Residue replacements in a minibinder against a nucleoside hydrolase domain protein

The target is an inosine/uridine-preferring nucleoside hydrolase domain-containing protein from Eubacteriales.

Target sequence: MFLIWLGGHSFLSKDNKEFNFKQDIQAVRTVFESKVKLTIIPCKNVASNLRTSIYELEHFLKGKSELCDYLCQRFYNDRIYGIKERRVIWDISVIAYMVNKEWFETEEISCPNINDDTSYETTENNHNITVVNYLNVDKIYKDLFKKLGEN

Starting binder: GRRRPSGLALWFSRSPEGRPVILLAFRVDGGAVVVEAFPNLSQKEMLRVLKELDEAAERGDAERFYRVLRRAVELSRRN

Every structure and binding outcome here is a computed prediction rather than a measurement.

1. The starting binder is the first reference, and R27P/E58M is made on it. Binder R27, in strand 2, forms a salt bridge with target D91, while helix residue E58 has no consistent target contact. The pair is predicted to be tolerated, and the reference stays. P27 only grazes D91, which suggests the salt bridge is dispensable here, unless M58 compensates indirectly.

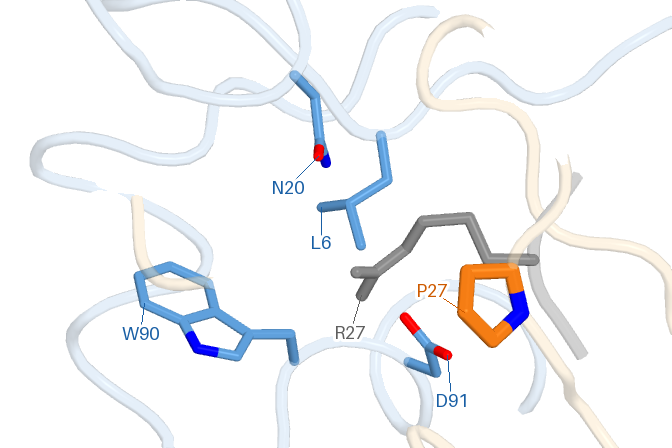
R27P near target N20, W90 and D91, with the old side chain gray, the new one orange and target residues blue. In every panel, a dashed line is a polar contact in that particular model; only those that persist from model to model count as bonds in the text.

2. L50S replaces a leucine in the binder's helix that rests against target Y70. Predicted affinity falls, and the model cannot place this design reliably. Serine probably offers too little nonpolar surface, either for the target or for the binder's own core.

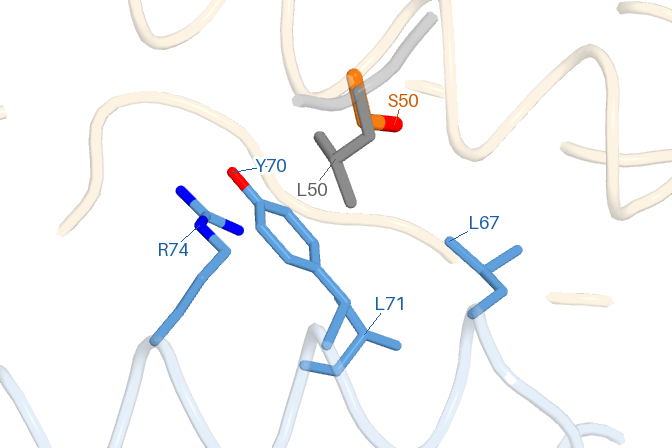
L50S beside target L67, Y70, L71 and R74.

3. Q43W changes a helix glutamine that hydrogen-bonds to target S65 and the backbone of N151, and lies against L67 and N151. The design is expected to be a weaker binder. No dependable complex emerges, so crowding by the large indole ring is only a guess.

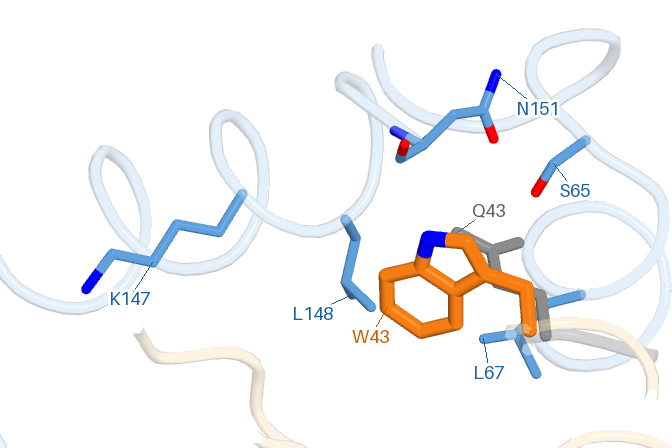
Q43W with target S65, L67, K147 and N151.

4. S13D alters a strand 1 serine with no lasting target contact. It is predicted to boost binding and becomes the reference. D13 touches target V99 and forms a salt bridge with K147, while binder W11 gains a hydrogen bond to target D143. Pairing a carboxylate with the lysine likely puts an idle position to work.

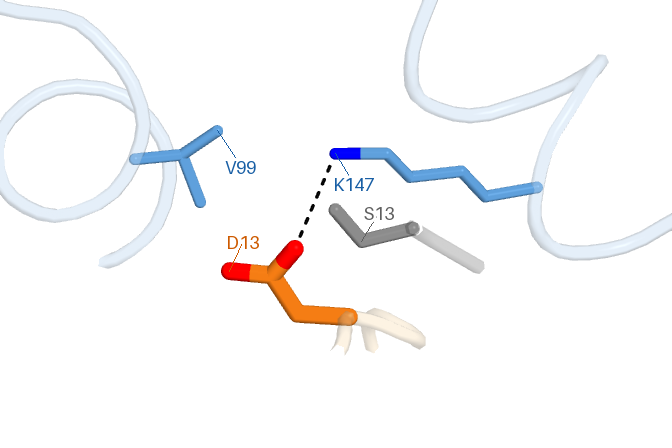
S13D next to target V99 and K147.

5. G7S/Q43A replaces a strand 1 glycine that brushes target D91, along with the helix glutamine that contacts target S65, L67 and N151. Predicted affinity rises, and both replacements are carried forward. The binder shifts: S7 lies against target R74 and F75 and makes a backbone hydrogen bond to R74, and binder V35 reaches target V94. A43 gives up the glutamine's hydrogen bonds, so design 3 may have suffered more from bulk than from losing them. Neither replacement can be credited alone.

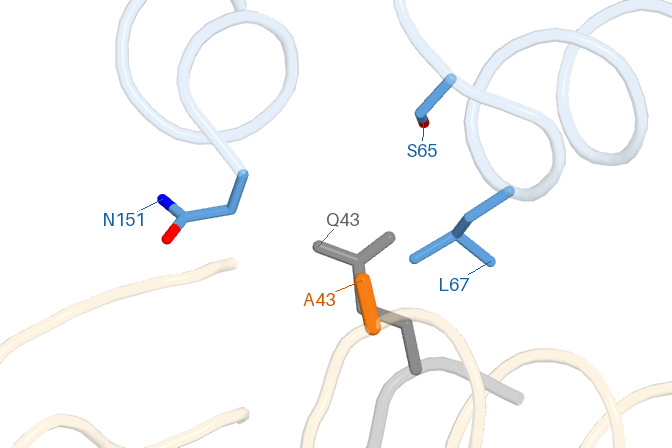
Q43A near target S65, L67 and N151.

6. L23E puts an acid in strand 2, where the leucine sits against target I95. It is predicted to diminish binding sharply, and the binder finds no reliable placement. The likely cost is burying a charge against a nonpolar surface, where nothing replaces the water it loses.

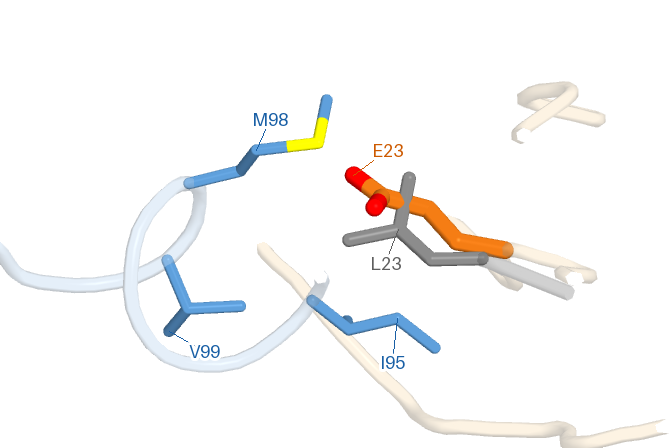
L23E laid onto the earlier design's pose, with target I95, M98 and V99.

7. D13Q/L24I changes the aspartate that meets target V99 and K147, plus a strand 2 leucine that hardly reaches target I95. This design is predicted to bind much more weakly. Q13 keeps V99 but trades the K147 salt bridge for a hydrogen bond, and I24 remains peripheral. As the binder shifts, its W11 loses target D143 and its F12 loses target L67, though new contacts form with target D91 and R74. The missing charge is a plausible cause, but L24I may contribute.

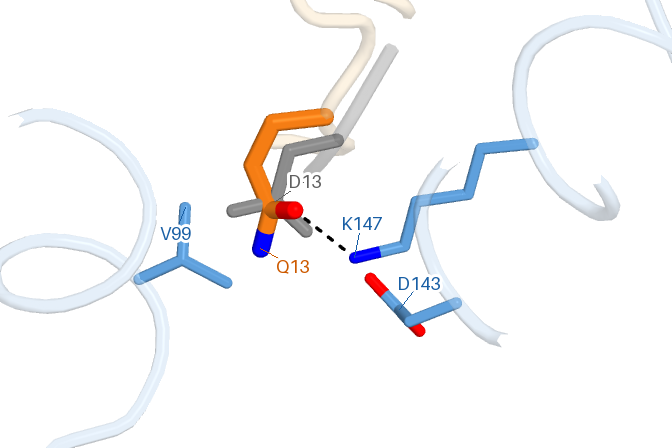
D13Q with target V99, D143 and K147.

8. R2Q/A25S pairs a change at a loop arginine, which has no regular target partner, with one at a strand 2 alanine touching target I95. Predicted affinity falls. Q2 stays unengaged and S25 still touches I95, so the contacts do not explain the result. A hydroxyl beside isoleucine may be unfavorable.

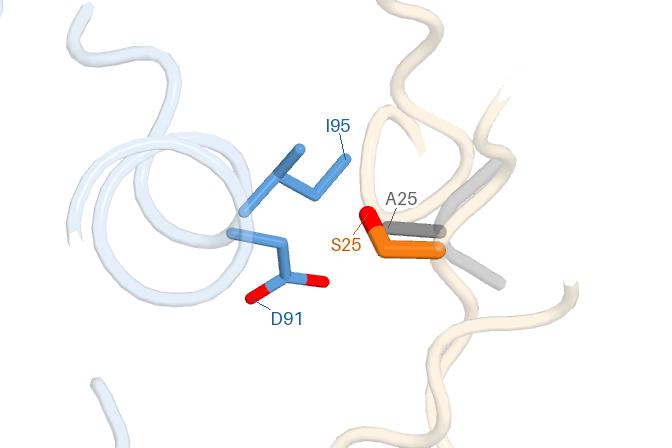
A25S beside target D91 and I95.

9. L10F/K51R alters a strand 1 leucine nestled against target L67 and L71, and a helix lysine lying along target Y70. The combination is predicted to be severely damaging, with no trustworthy bound arrangement. A rigid phenyl ring may not fit the leucine's space, although the arginine's effect cannot be separated out.

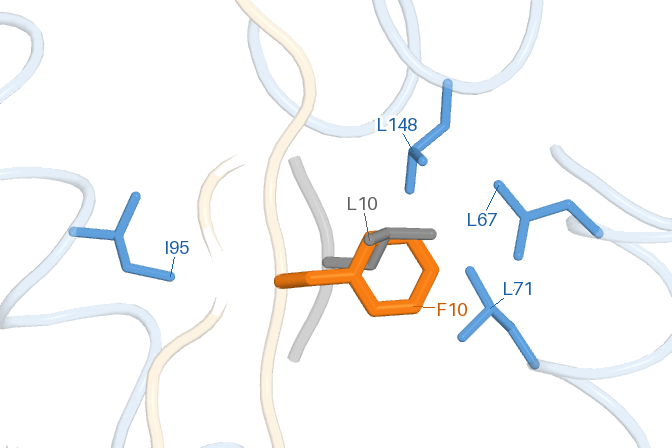
L10F among target L67, L71, I95 and L148.

10. L8T replaces a strand 1 leucine that, in the current reference, contacts target L57 and L71. The design is predicted to bind more tightly and becomes the reference. In a shifted pose, T8 rests on target D91 and hydrogen-bonds to it, while binder R3 and D54 settle against target F19 and R74, respectively. Threonine probably suits this spot because it favors strands and offers the carboxylate a hydroxyl.

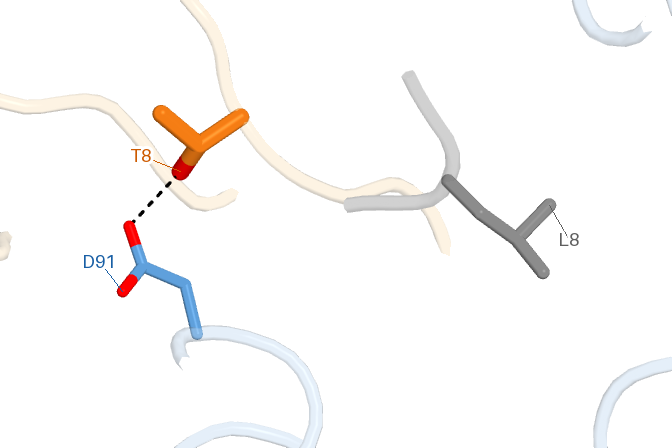
L8T at target D91, with the old binder laid onto the new pose.

11. R3P/A9D changes the loop arginine on target F19 and a strand 1 alanine against target D91 and I92. Predicted affinity falls steeply. P3 leaves F19, and D9 sits close to the likewise negative D91. Binder T8 switches from D91 to target R74, and binder S7 loses its backbone bond to R74. Charge repulsion seems a likely factor, possibly compounded by the lost loop contact.

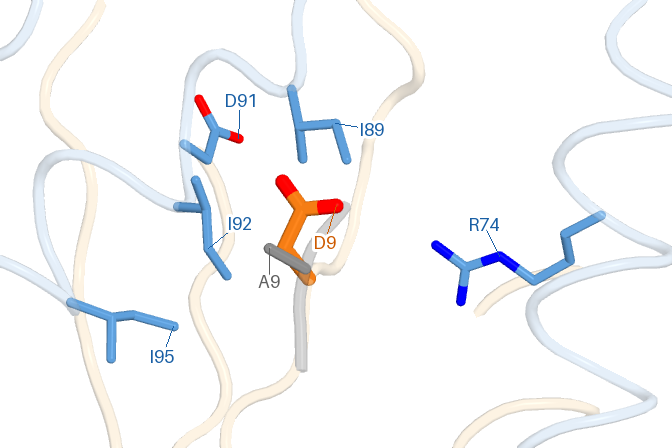
A9D near target R74, D91, I92 and I95.

12. D13N/V35F replaces the aspartate paired with target K147 and a strand 3 valine touching target I95 and M98. The design is expected to be a far weaker binder, and its position on the target is uncertain. Losing the charge would fit design 7, but an oversized phenylalanine could equally be responsible.

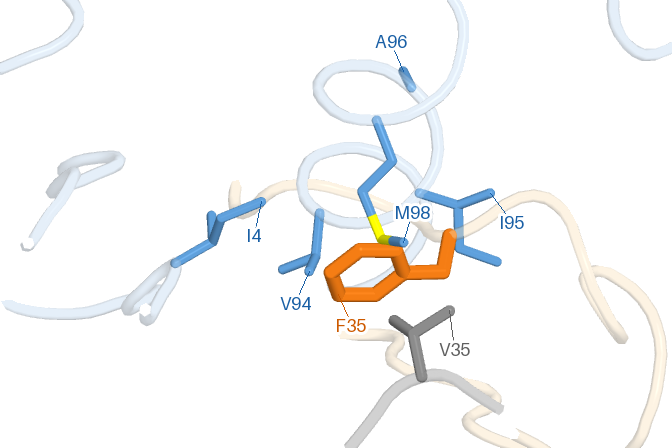
V35F laid onto the earlier design's pose, with target V94, I95 and M98.

13. W11E replaces a strand 1 tryptophan surrounded by target I92, I95, A96, V99, W103, I140 and L144, and hydrogen-bonded to D143. It is predicted to diminish binding greatly. E11 still touches I95 and L144 and forms a salt bridge with target K147, but lies near the negative D143. An ion pair apparently cannot make up for emptying a largely hydrophobic pocket.

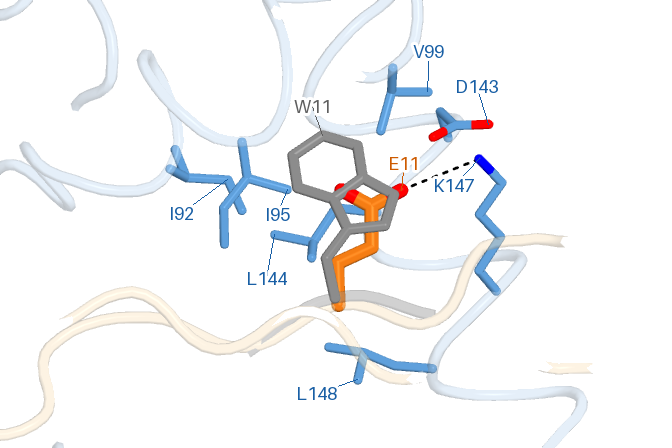
W11E amid target I95, V99, D143, L144 and K147.

14. L50I revisits the helix leucine, which now only skims target L67, Y70, L71 and R74. The design is predicted to bind far more weakly. I50 leans on Y70 and binder V33 gains target L6, but binder R3 loses target F19, S7 loses its backbone bond to R74, and binder D54 no longer lies against R74. Branching near the backbone may disturb how the helix sits. Together with L50S, this suggests that leucine's shape matters.

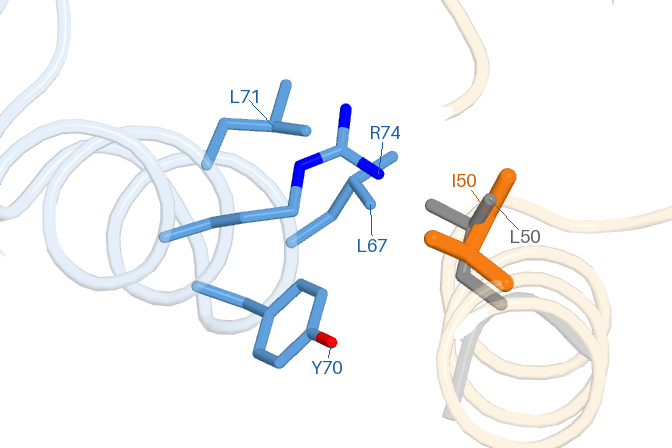
L50I facing target L67, Y70, L71 and R74.

15. A25W enlarges the strand 2 alanine that touches target I95. It is predicted to be highly damaging. W25 contacts target D91 as well as I95, but binder T8 loses its hydrogen bond to D91, A9 comes away from D91, and R3 leaves target F19. The ring probably displaces the neighboring strand from its partners.

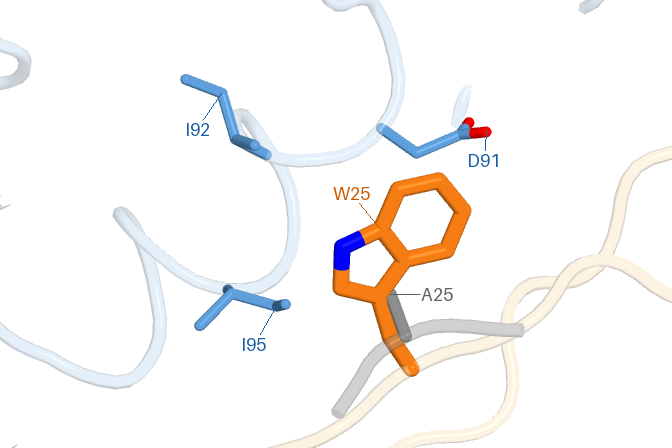
A25W next to target D91, I92 and I95.

16. T8S/L24F changes the threonine bonded to target D91 and the strand 2 leucine at the fringe of target I95. Predicted affinity falls, so the reference stays. S8 hydrogen-bonds to target R74 instead, and binder S7 loses its backbone bond there, while F24 remains peripheral. New contacts from binder R27, V33 and L50 do not offset the loss. Threonine's methyl may help aim its hydroxyl at D91, though L24F could also matter.

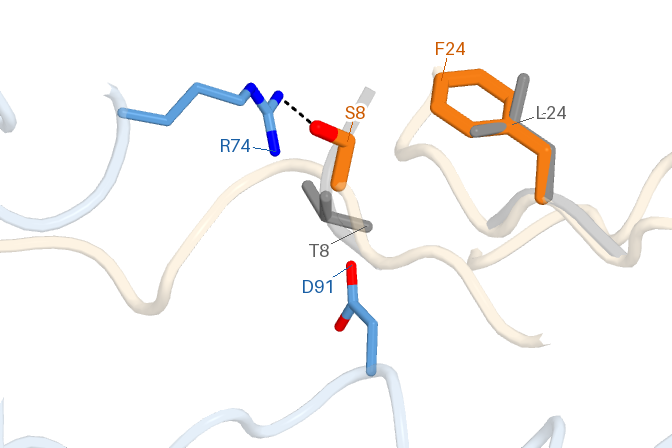
T8S/L24F with target R74 and D91.

The best design overall is design 10, which carries G7S/L8T/S13D/Q43A and is predicted to bind much more tightly than the starting binder, with a confidently modeled interface.

Final binder: GRRRPSSTALWFDRSPEGRPVILLAFRVDGGAVVVEAFPNLSAKEMLRVLKELDEAAERGDAERFYRVLRRAVELSRRN

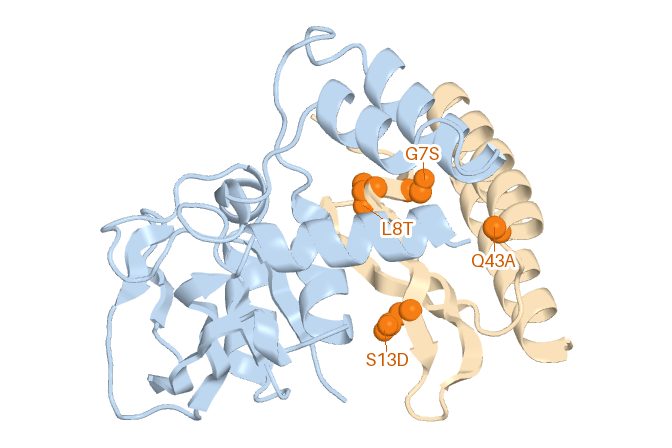
The final complex, with the target pale blue, the binder pale orange and side chains that differ from the start as orange spheres.

The predictions favor a binder whose first strand carries the interface. Tryptophan at 11 fills the target pocket around I95, W103 and L144, flanked by binder L10 on target L67 and L71, and binder F12 on target L67 and L148. Polar partners sit on either side: threonine at 8 for target D91, aspartate at 13 for target K147, and serine at 7 for target R74, although that serine's benefit is seen only together with alanine at 43.

Around this strand, the models favor modest nonpolar side chains at binder 23, 25 and 35 over target I95, and leucine at 50, in a helix whose L47, K51 and D54 meet target Y70. They argue against acids at 11 or 23, tryptophan at 25 or 43, and serine or isoleucine at 50. Paired replacements also caution, less conclusively, against an acid at 9, a neutral amide at 13 and phenylalanine at 10 or 35.